# Designing a minibinder for a COG3179 predicted chitinase

The target, a COG3179 predicted chitinase: MITLEKLIAAGVKANVAEVWLPFVQQACDRYQINTKNQIAGFIAQCAHESNGFTMLEENLNYSAATMSVVWPKRFAEVGPDGKPKKDNGKNIPNKFALALHRKPELIANTVYSGRMGNGPLESGEGWKYRGRGLKQLTGKDNYTRCGSAIGADLVTDPDLLLKPKDAALSAAWYWHTNKCGPLAESGDFVALTKKINGGTIGLEDRERRYRAVLAVI

The starting binder: MKRLSPEKFSKIMNALADDGDDGVEVTAEDLELLMREAVESRSRKGFKAYKMARNLLILMRLD

A model of the two together, with the target as the first chain:
């Protein structure tokens, strides 16, 4: 059973926990998240991914300078040697980077178009199907698949993933589909984190939340 | 455990979380070190930087 105490132990503020509790409970019931280790693992990972259930939407507001450093082949001026040009030790943003400077919609369409089932740049689908929800569901194929499974038209109304009902259901669907339940039961929290995150970044915070929830079950 | 210098941490935080344009030289390792420290604060600013840096690392694999 999901309780306010379990959510608060994971680092969810009390007023936020009150809003989310019924939807987290319904999602856990739907996707058979019902043992102590499964509940604690699910709550801890969701809280970690969303800053205690408060931040559900991807932010793509990057500067041209940042993009030129991170993606130099795409966004940096290059010299005759094929290496990024430097000005005072810094990469020089090219014209594509400058055109996208601090424009998250254009950035999303540039980097996500033609990927994950999104249409081409002119479709706008890179932005339309940007990361949303407790597990940052991204891409038209994923929105379609998740929406079919949870019974929500996420393709037509992707902002449903910013609301507690479908955000909780999509996270539980992701957990179930990736067999995180058995992994949580094995006690191997590192393996669970790798399954959810693709690596171990944030493991210390995820594990701290996990142990705090376990302490109140 | 390796950590960013306070100066480099602040520059990357400003570039990602404060909408600053400092043009800091950043590696994938720098982003990973930032992410570890920023998320542990549980602040809005730290989490914003954490998620933006993680998304950059994902997108770097696409390049």
């Amino acid at each position: 059973m999901i309780t306010l105490e379990k959510l608060i132990a994971a680092g969810v503020k009390a007023n936020v926990a009150e809003v989310w509790l019924p939807f987290v409970q319904q999602a856990c019931d739907r996707y058979q998240i019902n043992t102590k280790n499964q509940i604690a693992g699910f709550i801890a990972q969701c809280a970690h991914e969303s800053n205690g259930f408060t931040m559900l939407e991807e932010n793509l507001n990057y500067s041209a300078a940042t993009m030129s450093v991170v993606w130099p082949k795409r966004f940096a001026e290059v010299g005759p040697d094929g290496k990024p040009k430097k000005d005072n030790g810094k990469n020089i943003p090219n014209k594509f980077a400058l055109a996208l400077h601090r424009k998250p919609e254009l950035i999303a369409n540039t980097v996500y178009s033609g990927r994950m089932g999104n249409g081409p740049l002119e479709s706008g689908e890179g932005w339309k199907y940007r990361g949303r929800g407790l597990k940052q569901l991204t891409g038209k194929d994923n929105y379609t698949r998740c929406g079919s499974a949870i019974g929500a038209d996420l393709v037509t109304d992707p902002d449903l993933l910013l609301k507690p009902k479908d955000a909780a259901l999509s996270a539980a669907w992701y957990w179930h589909t990736n067999k995180c339940g058995p992994l949580a039961e094995s006690g191997d929290f590192v393996a669970l984190t790798k399954k959810i995150n693709g690596g171990t970044i944030g493991l210390e915070d995820r594990e701290r939340r996990y142990r705090a929830v376990l302490a109140v079950i | 455990m390796k950590r960013l210098s306070p100066e480099k941490f602040s520059k990357i935080m400003n570039a990602l979380a404060d909408d600053g344009d400092d043009g800091v030289e950043v590696t994938a390792e720098d982003l990973e070190l930032l992410m570890r420290e920023a998320v542990e604060s549980r602040s809005r600013k730290g989490f914003k930087a954490y998620k933006m840096a993680r998304n950059l690392l994902i997108l770097m694999r696409l390049d």

Every structure and binding outcome here comes from prediction, with nothing measured in a lab.

## Helix 2 and its neighbor, helix 3

Round 1 tried Val39Arg in the binder's helix 2, where valine rested against the target's His48. Computed binding went down sharply, so the starting design remained the parent. Arginine formed a salt bridge with the target's Asp205 but also approached the target's Arg209, and binder Asp19 and Asn55 lost hydrogen bonds. Repulsion and added bulk may have outweighed the new ion pair.

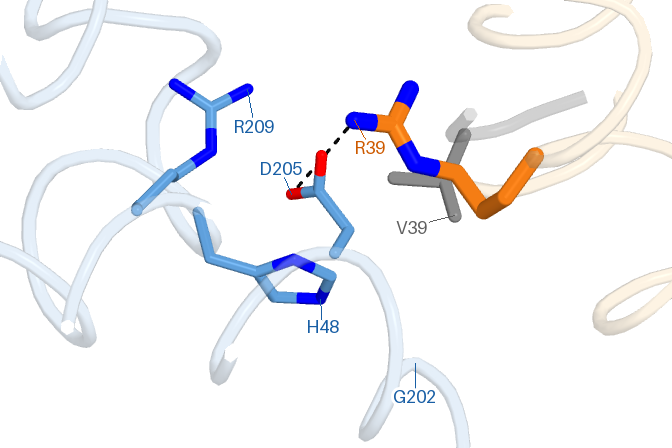
Val39Arg near the target's His48, Asp205 and Arg209, with the old side chain in gray, the new one in orange and target residues in blue. These views use one predicted model apiece and draw its polar contacts as dashes; the description keeps to bonds found in a majority of the models.

Round 2 made Ala28Glu, also in helix 2, at a position with no consistent target contact. Predicted affinity rose, and the variant became the parent. Glutamate found no steady partner either, although binder Leu16, Leu31 and Val39 picked up contacts while some polar links elsewhere disappeared. The benefit was probably indirect, and the contacts leave its cause unclear.

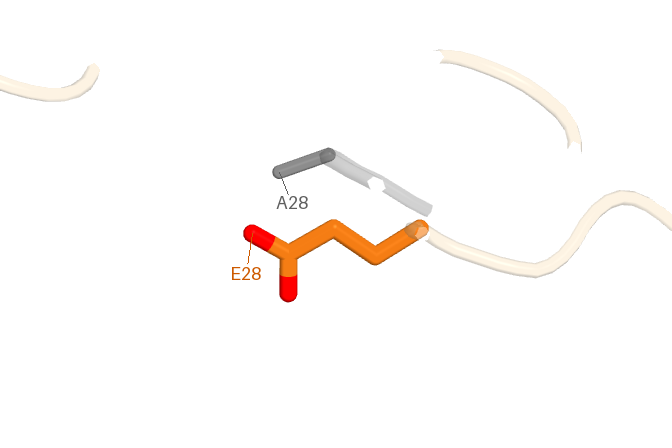
Ala28Glu, with no target residue close enough to draw.

In round 3, Arg54Lys changed a helix 3 residue that formed a salt bridge with the target's Glu49, hydrogen-bonded to its Asn197 and lay against its Ile201, near its Arg206. The variant underperformed in silico and was dropped. Lysine kept the polar links but lost Ile201, suggesting that arginine's broad, flat tip mattered beyond its charge.

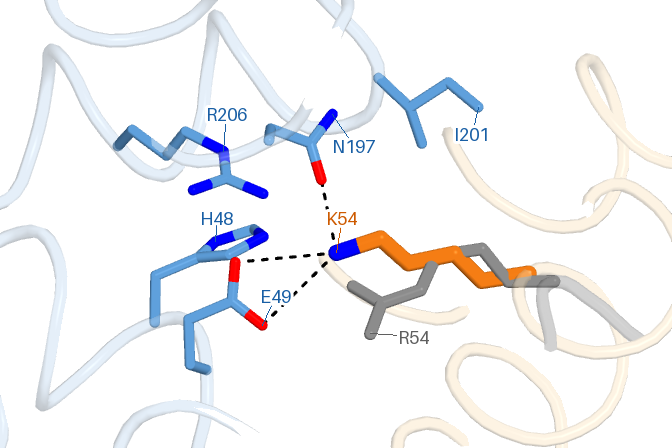
Arg54Lys among the target's Glu49, Asn197, Ile201 and Arg206.

Round 4 returned to helix 2 with Met35Trp, replacing another side chain that touched the target's Ile201. The substitution was predicted to destabilize the complex and was not kept. Tryptophan lay against the target's Asp205 instead, and binder Leu31 shifted from the target's Val70 to its Ile201. A rigid ring may have fitted here less easily than flexible methionine.

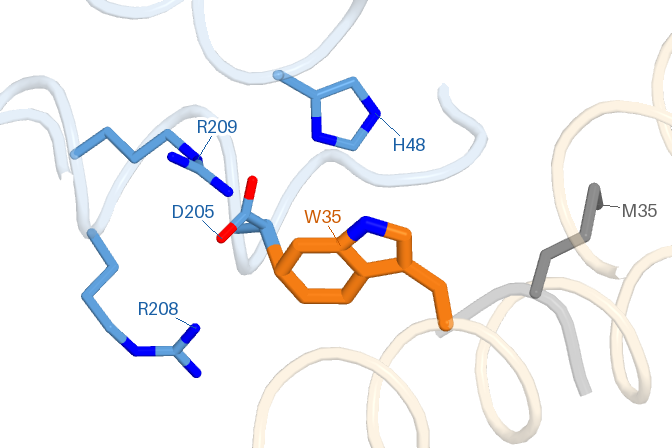
Met35Trp near the target's His48 and Asp205, with the old binder laid onto the new pose.

## The loop at position 42, and helices 1 and 2

Round 5 tested Arg42Ser in the loop after helix 2. The arginine paired with the target's Asp205 and leaned on its Arg209 despite their like charges. Predicted affinity fell steeply, leaving the parent unchanged. Serine made no lasting target contact, presumably because it had neither the reach nor the charge to engage Asp205.

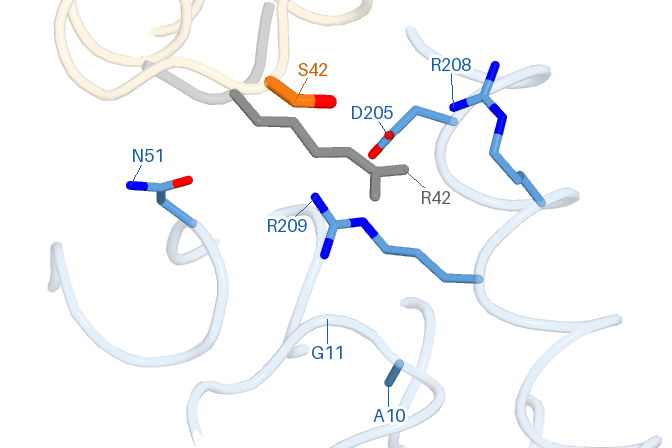
Arg42Ser near the target's Asp205, Arg208 and Arg209.

Round 6 combined Ala15Met in helix 1 with Glu40Lys in helix 2. The alanine only grazed the target's Ser63, Thr66 and Arg102, while the glutamate formed a salt bridge with the target's Arg208. Computed binding went down, and both substitutions were discarded. Methionine settled against Thr66, but lysine gave up the bridge and merely brushed the target's Glu204. The charge reversal is a plausible cause, though neither change was tested alone.

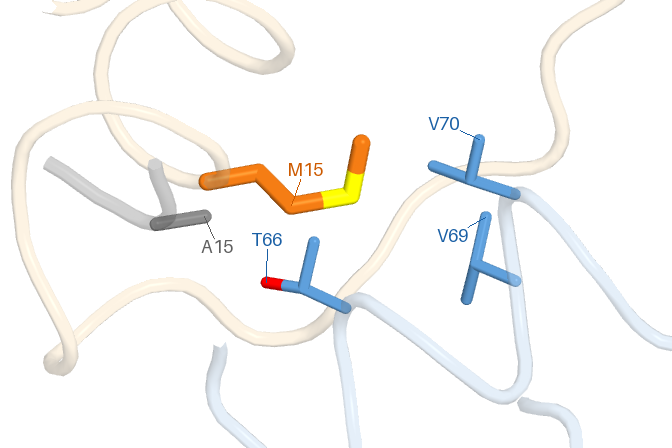
Ala15Met beside the target's Thr66, Val69 and Val70.

Round 7 tried Arg42Gln, again replacing the arginine that met the target's Asp205 and Arg209. This variant underperformed in silico and was set aside, though the drop was smaller than with serine. Glutamine only skimmed the target's Arg208. Both neutral replacements lost the Asp205 salt bridge, which suggests that a long, positive side chain was useful here.

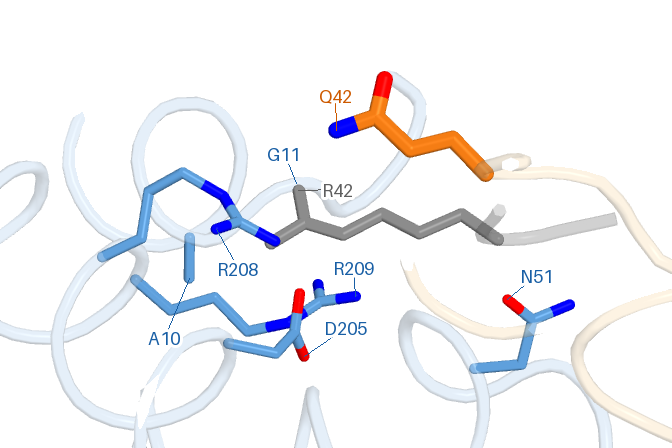
Arg42Gln near the target's Asp205, Arg208 and Arg209.

## The start of helix 2 and the loop before it

Round 8 shortened a helix 2 side chain with Glu32Asp. In the parent, this glutamate had no regular partner on the target. The change was predicted to stabilize the complex, and it joined Ala28Glu in the new parent. Aspartate hydrogen-bonded to the backbone of the target's Gly202, and several contacts elsewhere rearranged. The shorter, less mobile side chain probably held its carboxylate at a suitable distance from that backbone.

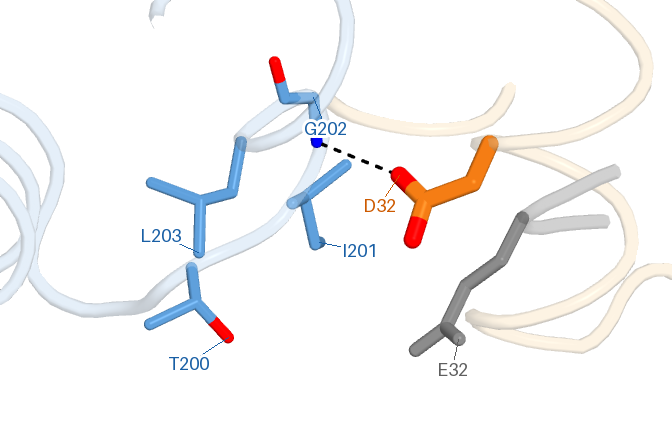
Glu32Asp by the target's Ile201 and Gly202, with the old binder laid onto the new pose.

Round 9 introduced Gly23Ala in the loop before helix 2, where glycine lightly touched the target's Ala65 and Thr66. Computed binding held about level, and the parent stayed. Alanine rested against Ala65, but a methyl group apparently buried too little surface to matter.

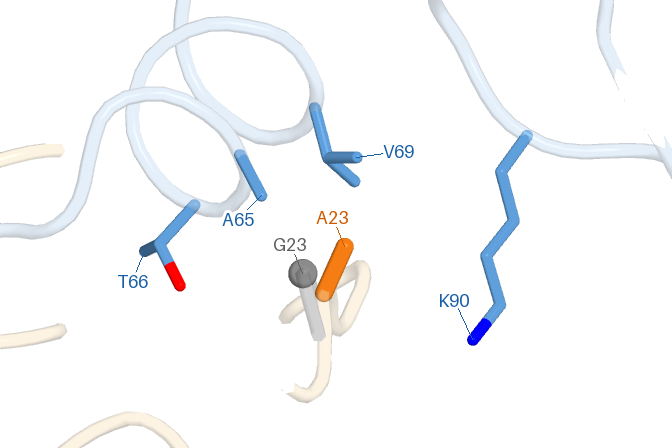
Gly23Ala near the target's Ala65, Thr66 and Val69.

In round 10, Glu28Ile replaced a glutamate that had by then come to lie against the target's Ile201. Predicted affinity fell a long way, so glutamate was retained. Isoleucine made no steady contact, the binder shifted, and binder Asp19 lost its salt bridge to the target's Arg102. Isoleucine branches close to the backbone and suits helices less well than alanine or glutamate, which may have unsettled this segment.

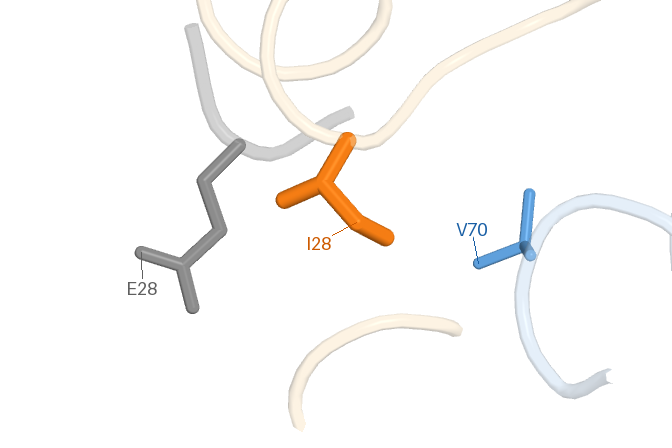
Glu28Ile near the target's Val70, with the old binder laid onto the new pose.

## Along helix 3

Round 11 paired Lys51Glu with Leu59Phe. The lysine formed a salt bridge with the target's Glu49 and hydrogen-bonded to that residue's backbone, while the leucine nestled against the target's Trp71, Val111 and Tyr112. Together they were predicted to destabilize the complex severely, and neither was kept. Phenylalanine preserved leucine's contacts and added the target's Leu60. Glutamate left Glu49, lying against the target's Glu58 and hydrogen-bonding to the backbone of its Asn59. Putting a negative charge among acidic residues seems the likelier problem, but the ring's bulk cannot be ruled out.

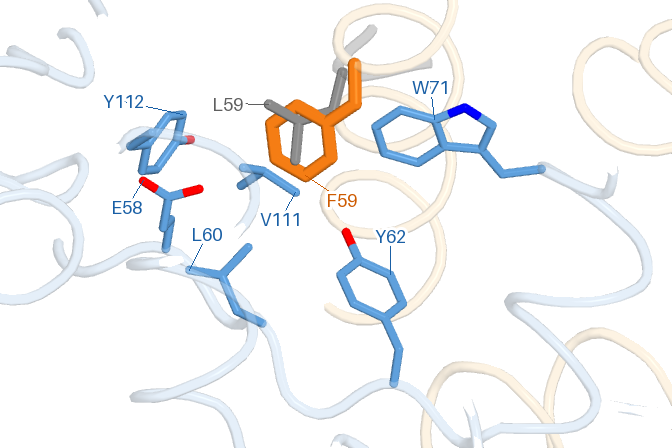
Leu59Phe among the target's Leu60, Trp71, Val111 and Tyr112.

Round 12 made Lys48Gln, where lysine had only glancing contact with the target's Met55 and Asn59. Computed binding went down, and the parent stood. Glutamine lay against both residues and hydrogen-bonded to Asn59, yet the binder moved and its Asp19 lost hold of the target's Arg102. The local gain may have come at the expense of the overall fit.

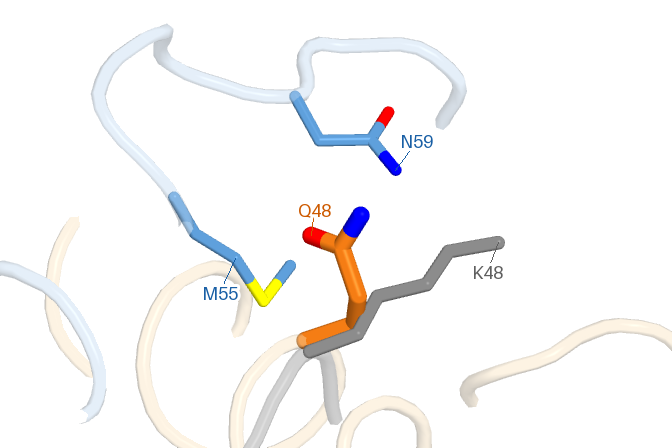
Lys48Gln beside the target's Met55 and Asn59.

Round 13 tested Met52Ser. Methionine lay across the target's Asn59, Asn61 and Tyr62, with a backbone hydrogen bond to Tyr62. Predicted affinity was essentially unchanged, and methionine stayed. Serine preserved that bond and added one to the Asn59 backbone, although binder Lys51 lost its salt bridge with the target's Glu49. New polar contact perhaps offset the losses.

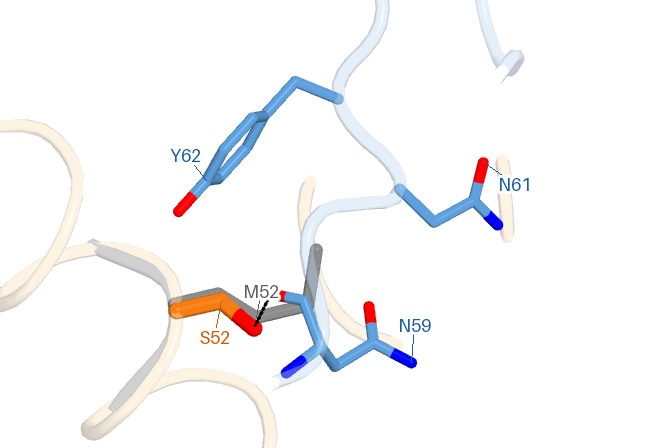
Met52Ser by the target's Asn59, Asn61 and Tyr62.

## The loop after helix 1, helix 3 and the tail

Round 14 combined Asp22Glu and Gly23Met in the loop after helix 1. Both original residues grazed the target's Ala65 and Thr66, and the aspartate also brushed its Ser63 and Lys90. The pair outperformed the parent in silico and was carried forward. Glutamate stayed peripheral, whereas methionine reached the target's Ala65, Val69, Lys90, Asn91 and Pro93. Binder residues 15, 17 and 18 gained hydrogen bonds, though binder Asp19 lost its salt bridge. Methionine plausibly filled space that alanine could not reach, but the credit belongs to the pair.

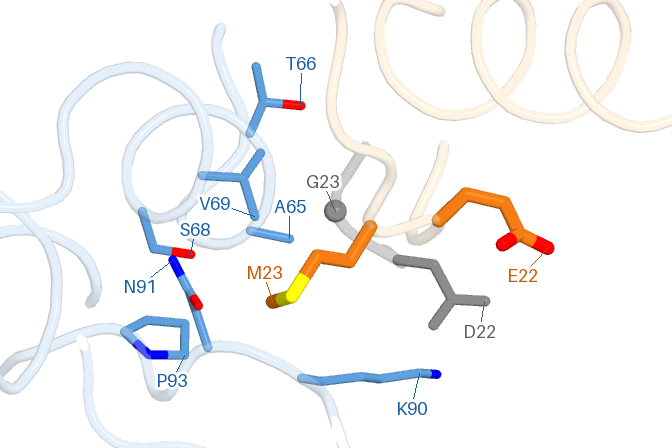
Gly23Met and Asp22Glu near the target's Ala65, Thr66, Val69, Lys90 and Pro93.

Round 15 brought together Met52Pro and Asp63Glu. The methionine still contacted the target's Asn59, Asn61 and Tyr62, while the terminal aspartate touched the target's Trp71 and paired with its Arg115. Predicted affinity fell heavily, and both were rejected. No reliable bound structure emerged, so there were no new contacts to interpret. Proline lacks a backbone NH and may have disrupted helix 3 where serine was tolerated, though the two substitutions were not separated.

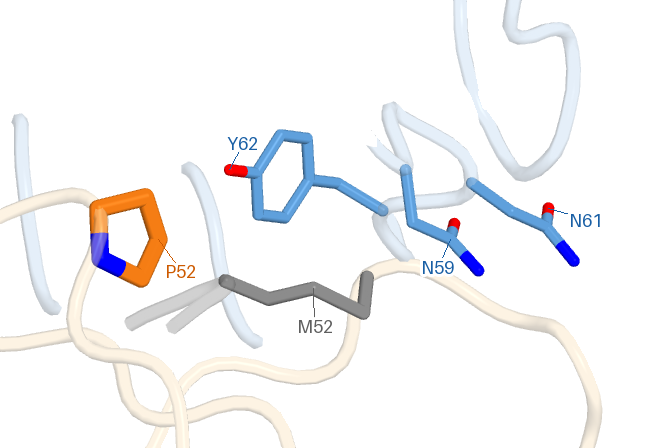
Met52Pro near the target's Asn59, Asn61 and Tyr62, with the variant laid onto the earlier design's pose.

## What this target wants

The best design came from round 14 and carried Asp22Glu, Gly23Met, Ala28Glu and Glu32Asp. It far outperformed the start in silico, with a confidently predicted interface.

Its sequence: MKRLSPEKFSKIMNALADDGDEMVEVTEEDLDLLMREAVESRSRKGFKAYKMARNLLILMRLD

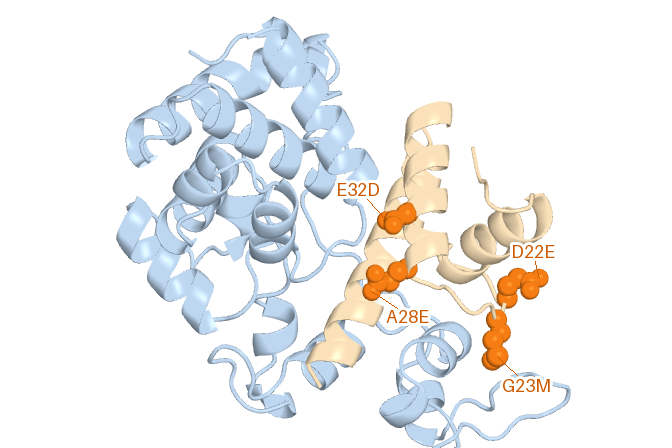
The final complex, with the target in pale blue, the binder in pale orange and side chains that differ from the start as orange spheres.

The predictions favor an intact helix 3 as the core of the interface. Binder Lys51 and Arg54 supplied positive charge to the target's Glu49, with arginine preferred over lysine at 54. The binder's aromatic Phe47 and Tyr50 covered the target's stretch from His48 to Met55, and its hydrophobic residues 56, 57, 59 and 60 met the patch around the target's Val70 and Trp71. Binder position 52 accepted methionine or serine.

Elsewhere on the binder, the predictions favor glutamate at 28, a short aspartate at 32 for the target's Gly202 backbone, flexible methionine at 35, and methionine at 23 alongside Glu22. Arginine was preferred at 42, although its contacts were no longer evident in the final model.

They argue against arginine at binder position 39, tryptophan at 35, isoleucine at 28 and glutamine at 48. Charge reversals at 40 and 51 and proline at 52 also look risky, though each was tried only alongside another substitution.